# Nanobody changes at a helical surface of a Sphingobium hydrolase

The starting design was a 112-residue nanobody, modelled against a helical patch on a putative Sphingobium hydrolase (the target sequence may be just one domain). All structures and outcomes here are computed predictions, with no assay behind them.

Target: MHPAFGQKLAGRDYVERPGAYAFILDAEGRLALIRPQAGRHFLPGGGIEAGETPTDCLLREIVEEMGWRGRVTAELGQATLFTQGIDGRCWTIRAHYFRADLIERLPMDGEHDCLWMAPSHAAPLLTRESDRWALGRFLLGRAD

Starting nanobody: EVQLVESGGGLVQAGGSLRLSCVASGITIDDNFQAWYRQPPGNERDWVATILGSGTNYADSVKGRFTVSRDNAKNTLYLQMNSLEPEDTATYYCWDDPHNIWGQGTLVTVSS

This is the structural model for those sequences.
């Protein structure tokens, strides 16, 4: 059973948005967060495009957002988030969570600021409730 | 209104014990994600303990000395602190998700 977060508003059309997101640690055990703008923090990852598996999506997003080739090392579970974008569009996000490692830095810059912090400090900062829940499970050492 | 209220702080000698309580109102504490943090004087807020469902985890500096627990019937999160050290002196805060809210804090002072 996948947990669900947020509140689905009555009478609104929700568009499905499957996505893949990762917990990535550095050698010091710090967790990577993506900050596309001040005050908003996310796990590395994004929406699954046509023809991609969740793993394909995650590895592509790590390249795009961080400038690294990554490797998935564990599947950690799934969650659903009902949310509304700034344009008023309503989304049902089907989030797939993974553990991943950075393997090789590529000759490119990532698209967003990347912050590294103790995983235990990240939970109150993450914008999405589903990401906070997933981080809580990660902190307990649970794998699928 | 949704609130978390910590209590049980105070002055204690090194080696002593305290039990902190965090009472929730306006929400029901269940098997969700809660944590304790602490802020030593003049320092950043540091993580102390996490509880999610029946699972718990602790900062290395408190492992074996502190225990987090929850009583859903009393809508209360607890932190049992044993073998207190002067370095444990801090304001202690509880945090609750899904609401992403903090309590007001309770001061613990451990004298040598």
């Amino acid at each position: 059973m996948h947990p669900a977060f947020g509140q689905k508003l009555a009478g609104r059309d929700y568009v499905e948005r499957p996505g893949a997101y990762a917990f990535i640690l550095d050698a010091e055990g710090r967790l990577a967060l993506i900050r596309p703008q001040a005050g908003r923090h996310f796990l590395p990852g994004g929406g699954i495009e046509a023809g991609e598996t969740p793993t394909d999506c995650l590895l592509r997003e790590i390249v795009e957002e961080m400038g690294w080739r990554g490797r998935v090392t564990a599947e950690l579970g799934q969650a659903t988030l009902f949310t509304q974008g700034i344009d008023g569009r309503c989304w049902t996000i089907r989030a797939h969570y993974f553990r991943a490692d950075l393997i090789e830095r590529l000759p490119m810059d990532g698209e967003h600021d990347c912050l590294w912090m103790a995983p235990s400090h990240a939970a109150p900062l993450l914008t999405r409730e589903s990401d906070r829940w997933a981080l809580g499970r990660f902190l307990l050492g649970r794998a699928d | 209104e949704v609130q978390l209220v910590e209590s049980g702080g105070g002055l204690v000698q090194a080696g002593g014990s305290l039990r902190l309580s965090c009472v929730a109102s306006g929400i029901t504490i269940d098997d969700n994600f809660q944590a304790w943090y602490r802020q030593p004087p003049g320092n950043e807020r540091d993580w102390v303990a996490t509880i999610l469902g029946s699972g718990t985890n602790y900062a290395d500096s408190v492992k074996g000395r502190f225990t987090v627990s929850r009583d859903n019937a009393k809508n209360t999160l607890y932190l049992q602190m044993n073998s207190l050290e002067p370095e444990d002196t801090a304001t202690y805060y509880c945090w609750d998700d899904p609401h992403n809210i903090w309590g007001q804090g309770t001061l613990v002072t451990v004298s040598s």

Numbering runs sequentially along each chain and follows no antibody scheme.

The nanobody used both framework and loops. Framework Y37, W47 and W102 covered target S120, H121 and P124. F33 in CDR1 lay against target A123, R132 and G136, while L52 and N57 in CDR2 met the stretch from G136 to L140. In CDR3, W95, D97, P98 and N100 gathered around target R132.

## Trial 1: F33L/L52M/D97S

Binder F33 packed on target A123, R132 and G136, and binder L52 on G136, R137 and L140. Binder D97 formed a salt bridge with target R132 but also sat near the like-charged E129.

The variant ranked better and became the running best. L33 kept only G136, M52 touched W133, G136 and R137, and S97 hydrogen-bonded to R132. Binder W47 lost its backbone hydrogen bond to target H121. Serine may have held R132 without repelling E129, though the three changes could not be judged separately.

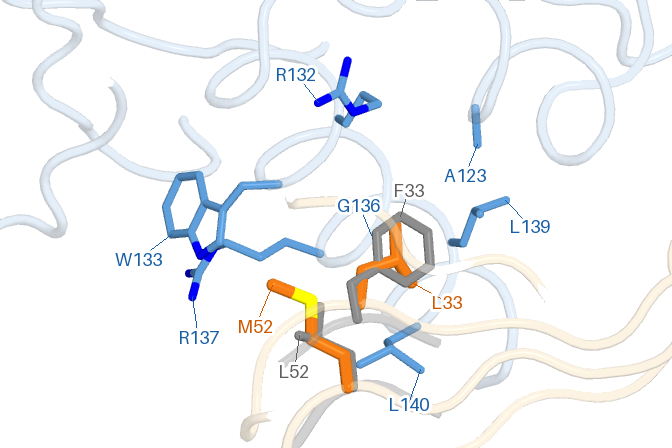
L52M and F33L near target A123, R132, W133, G136 and R137, with old side chains in gray, new ones in orange and target residues in blue. Here and below, any dashes link polar atoms that lie close in one sampled model; the text counts only contacts that most of the models share.

## Trial 2: N32V/G55Y/N100Y

Binder N32 only grazed target F5 and W133, as G55 did L140. Binder N100 was more engaged, hydrogen-bonding to the backbone of target P124 and resting against R132.

The predicted effect was strongly negative, and the model found no reliable placement for the nanobody. Two bulky tyrosines and the loss of a hydrogen-bonding amide were all plausible causes.

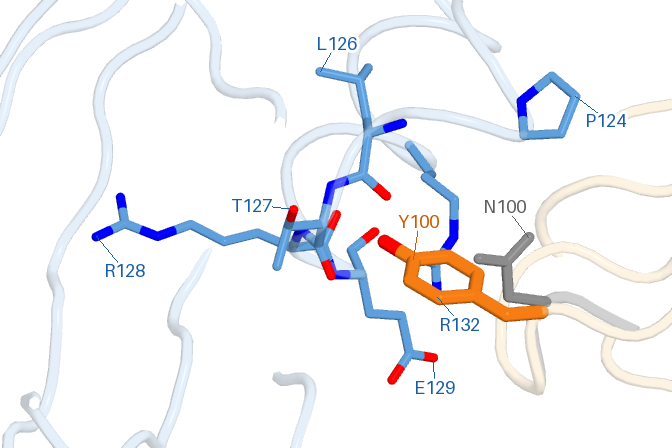
N100Y laid onto the earlier design's pose, near target P124, L126, E129 and R132.

## Trial 3: N100Y

Here tyrosine alone replaced binder N100, the CDR3 residue bonded to the target P124 backbone and lying against R132.

It ranked far worse, again without a trustworthy pose, so this change was enough by itself for a failure like that of trial 2. Asparagine's short amide probably reached the backbone at a distance that a long, rigid ring could not match.

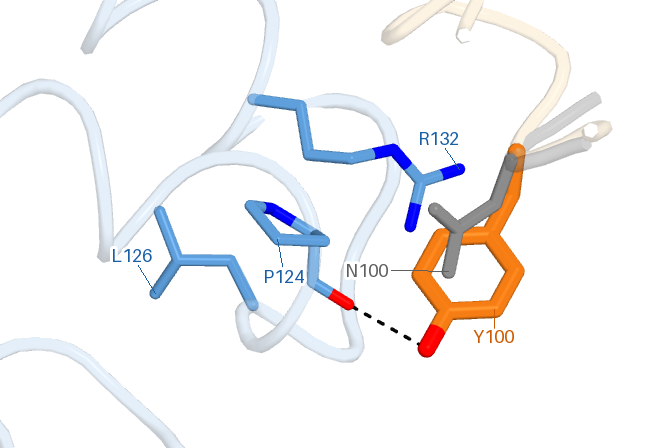
N100Y beside target P124, L126 and R132.

## Trial 4: W95Y

Binder W95, at the base of CDR3, spanned target A123, P124 and R132. Tyrosine offered a smaller ring with a hydroxyl.

The result was far inferior by the score. Y95 still touched A123 and P124 and hydrogen-bonded to the A123 backbone, but no longer reached R132. Binder Y37 and W47 gained contacts with target H121, while Y37 and N100 lost their links to P124 and M52 left R137. The broad indole seems to have supported the surrounding interface in a way that new hydrogen bonds could not replace.

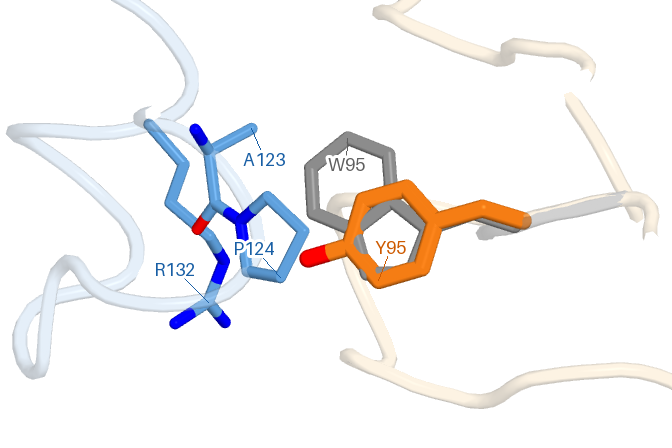
W95Y against target A123, P124 and R132.

## Trial 5: G55Y/S97T/P98S

Binder G55 brushed target L140, S97 hydrogen-bonded to R132, and P98 lightly touched E129 and R132.

This combination ranked much worse, with no dependable pose to inspect. Tyrosine might have crowded CDR2, or threonine's branching and the loss of proline might have reshaped CDR3.

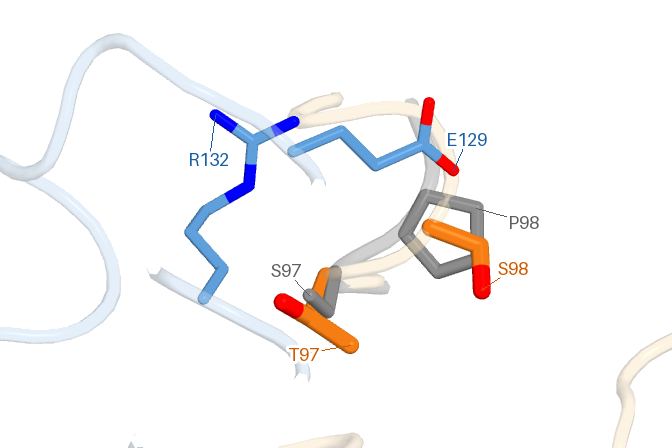
S97T and P98S near target E129 and R132.

## Trial 6: L33F

Binder L33 touched only target G136. This change restored the original phenylalanine while keeping M52 and S97.

The predicted effect was positive, making this the running best. F33 recovered A123 and R132 alongside G136, presumably because its ring covered more of the helical surface than leucine could. By implication, the gain in trial 1 came from L52M, D97S or both, despite F33L.

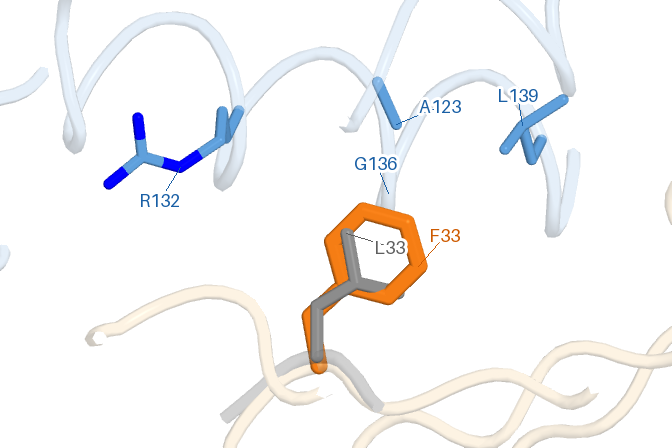
L33F near target A123, R132, G136 and L139.

## Trial 7: N57L

In CDR2, binder N57 made a hydrogen bond to the backbone of target L139, which a leucine side chain could not make.

The variant was superior by the score and was carried forward. L57 nestled against target L139 and L140, and framework D46 gained a hydrogen bond to target H121. Covering two neighbouring leucines with a nonpolar side chain was apparently worth more than the lost bond.

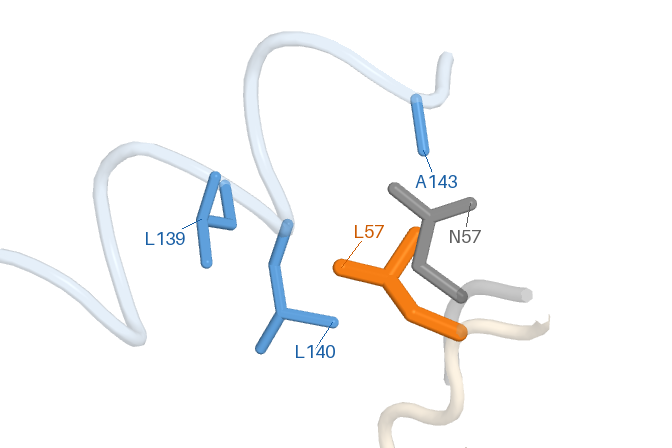
N57L beside target L139, L140 and A143.

## Trial 8: F33L/T56N/L57F

Binder F33 covered target A123, R132 and G136, T56 skimmed L140, and L57 lay on L139 and L140.

The design ranked far below the running best and could not be placed with confidence. Leucine had already proved poorer than phenylalanine at position 33, but it had allowed a pose, so the CDR2 changes may have added to the damage.

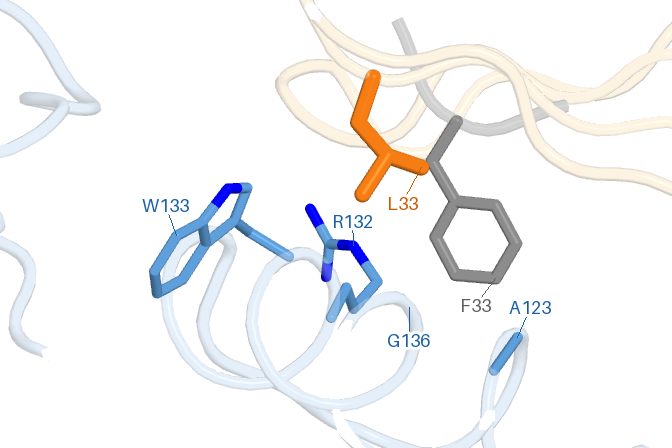
F33L near target A123, R132, W133 and G136.

## Trial 9: L57W/S97D/P98N

Binder L57 rested on target L139 and L140. In CDR3, S97 held R132 through a backbone hydrogen bond, and P98 sat at the fringe of E129 and R132.

The predicted effect was large and negative, and no convincing pose emerged. Tryptophan may have been too big for the leucine patch, and aspartate may have brought back the repulsion with E129. The starting design had docked with D97, however, so that charge was unlikely to be the whole explanation.

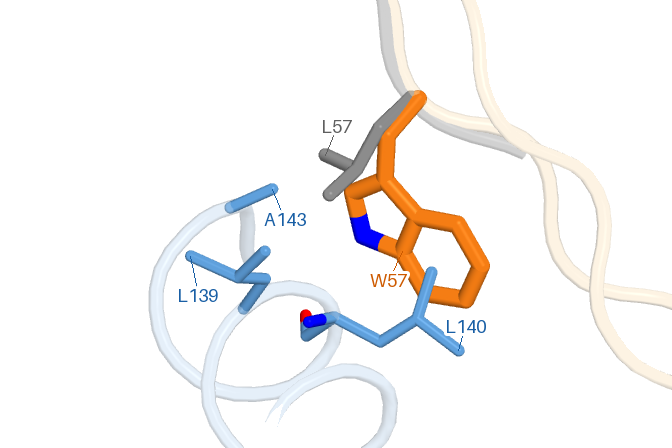
L57W laid onto the earlier design's pose, near target L139, L140 and A143.

## Trial 10: M52L/G55R/P98V

Binder M52 by now contacted target W133, G136, R137 and L140. Binder G55 had only a glancing contact with L140, as did P98 with E129 and R132.

These changes ranked much worse. L52 retained just G136 and L140. R55 lay against L140 and hydrogen-bonded to its backbone, V98 made a backbone hydrogen bond to R132, and binder N100 gained packing on target P124. Losing W133 and R137 could have mattered, as could replacing glycine, but the contacts did not settle it.

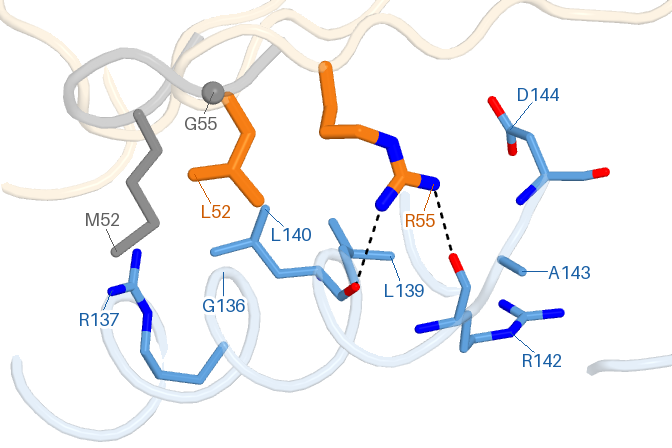
M52L and G55R near target G136, R137, L140 and D144.

## Trial 11: G55K

Binder G55, which scarcely touched target L140, was replaced by a long, positively charged lysine.

By the score, the variant was far inferior. K55 packed on L140 and formed a salt bridge with target D144, yet binder F33 lost R132 and L57 lost L140. Glycine may have allowed a backbone shape, or left room, that its neighbours needed. That would also fit the poor results of designs with tyrosine or arginine here.

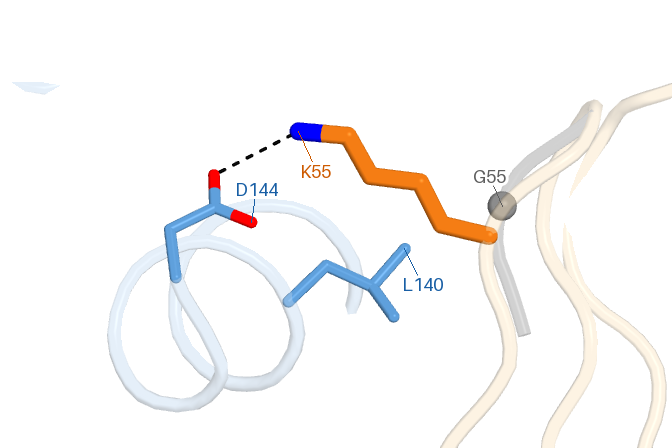
G55K near target L140 and D144.

## Trial 12: F33T/T56S/N100M

Binder F33 lay across target A123, R132 and G136, and T56 was marginally in touch with L140. Binder N100 bonded to the target P124 backbone and leaned on R132.

The predicted effect was heavily negative. T33 had no stable target contact, S56 remained marginal, and M100 touched P124 and R132 without the hydrogen bond. Binder P98 gained packing on E129, but Y37 and D46 lost their bonds to target S120 and H121, and M52 left W133. Threonine was probably too short and methionine lacked the amide, though neither was tested alone.

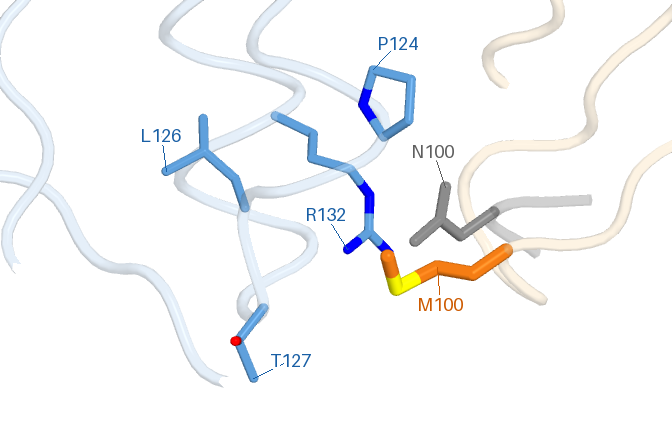
N100M near target P124, L126, T127 and R132.

## Trial 13: G55Y/T56D/L57V

All three changes fell in CDR2, where binder G55 and T56 grazed target L140 and L57 packed on both L139 and L140.

The variant ranked far worse, and its placement was too uncertain to read contacts from. Losing glycine was one suspect. Putting a charge and a shorter side chain beside the target's leucines may also have hurt.

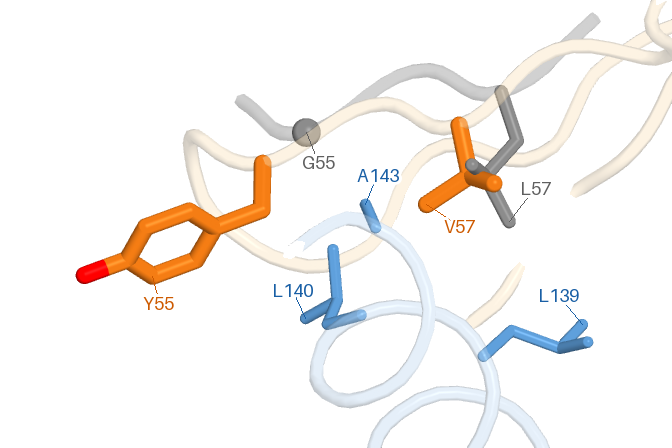
L57V and G55Y near target L139, L140 and A143.

## Trial 14: F33Q/M52Q/P98R

Binder F33 covered target A123, R132 and G136, while M52 covered W133, G136, R137 and L140. Binder P98 made only slight contact with E129 and R132. All three became long polar residues.

This design ranked better and took over as the running best. Q33 hydrogen-bonded to the backbone of target R132, and Q52 to that of W133 while still touching G136 and L140. R98 packed on E129 and made a backbone hydrogen bond to R132, and binder N100 added packing on P124.

Target G136 has no side chain, which may have let the glutamines reach the nearby helix backbone. Arginine plausibly suited the acidic E129, although no salt bridge appeared. No single change could be credited.

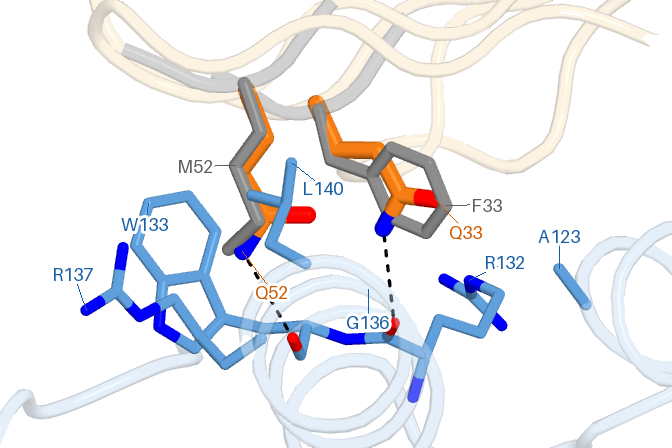
M52Q and F33Q near target R132, W133, G136 and L140.

## Trial 15: D31P/S97D/R98L

Binder D31 in CDR1 had no lasting target contact. Binder S97 and R98 both made backbone hydrogen bonds to target R132, and R98 also lay against E129.

The outcome was far inferior by the score, with no credible pose. Adding an acid and removing a base made CDR3 more negative beside E129, a likely liability. Proline might also have distorted CDR1.

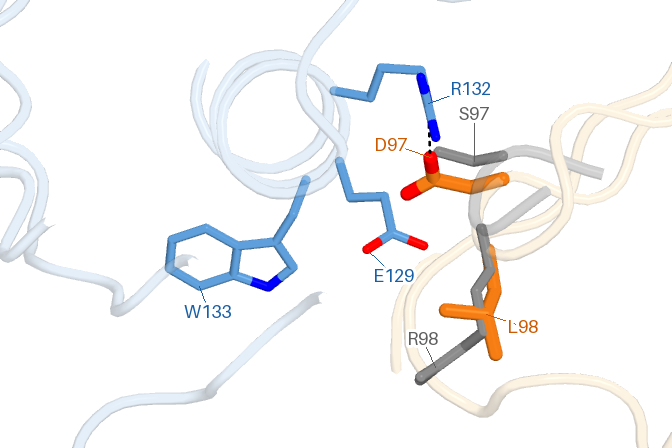
S97D and R98L near target E129, R132 and W133.

## Trial 16: D31E/L57F/N100D

Binder D31 made no consistent target contact, and L57 sat on target L139 and L140. Binder N100 touched P124 and R132 and hydrogen-bonded to the P124 backbone.

It ranked much worse and gave no reliable pose. Aspartate resembles asparagine in shape, but its side chain cannot normally donate a hydrogen bond to a backbone carbonyl. Phenylalanine at 57 was another possible cause, having also appeared in trial 8.

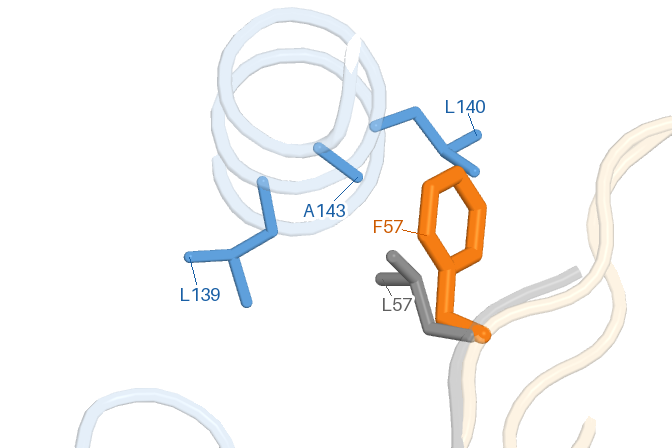
L57F laid onto the earlier design's pose, near target L139, L140 and A143.

## The overall best and what this target wants

The best design came from trial 14 and differed from the start by F33Q/L52Q/N57L/D97S/P98R. It ranked far better than the starting nanobody, with a confidently predicted interface.

Final nanobody: EVQLVESGGGLVQAGGSLRLSCVASGITIDDNQQAWYRQPPGNERDWVATIQGSGTLYADSVKGRFTVSRDNAKNTLYLQMNSLEPEDTATYYCWDSRHNIWGQGTLVTVSS

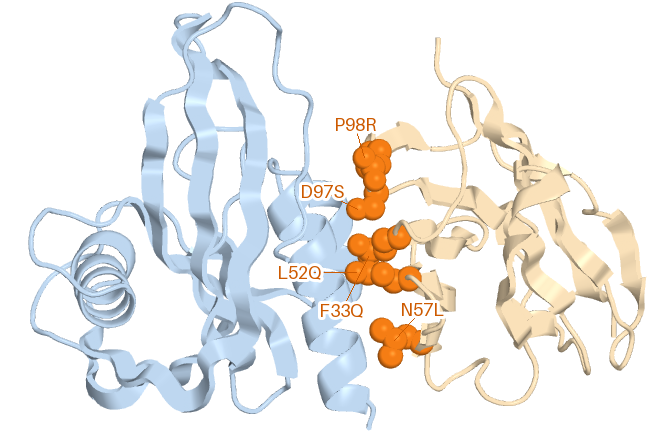
The whole final complex, with the target pale blue, the binder pale orange and side chains that differ from the start shown as orange spheres.

The predictions favored keeping the binder's broad W95 across target A123, P124 and R132, and its small N100 amide at the P124 backbone. Framework Y37, D46, W47 and W102 completed that side by covering target S120, H121 and P124. Beside target E129 and R132, the preferred CDR3 had a small, neutral S97 and a basic R98, though neither was tested alone.

Along the target helix from R132 to L140, binder positions 33 and 52 seemed to need reach. Phenylalanine and methionine served through packing, and the best design used glutamines that bonded to the backbone. Target L139 and L140 favored leucine over asparagine at binder position 57.

The predictions argued most directly against tyrosine at binder 95 or 100 and lysine at 55, where every design without glycine fared badly. Evidence against short side chains at 33, aromatics at 57 and added negative charge in CDR3 was weaker, since it came from combined changes. A new hydrogen bond or salt bridge did not improve predicted binding in trials 4 and 11, where neighbouring residues lost their hold on the target.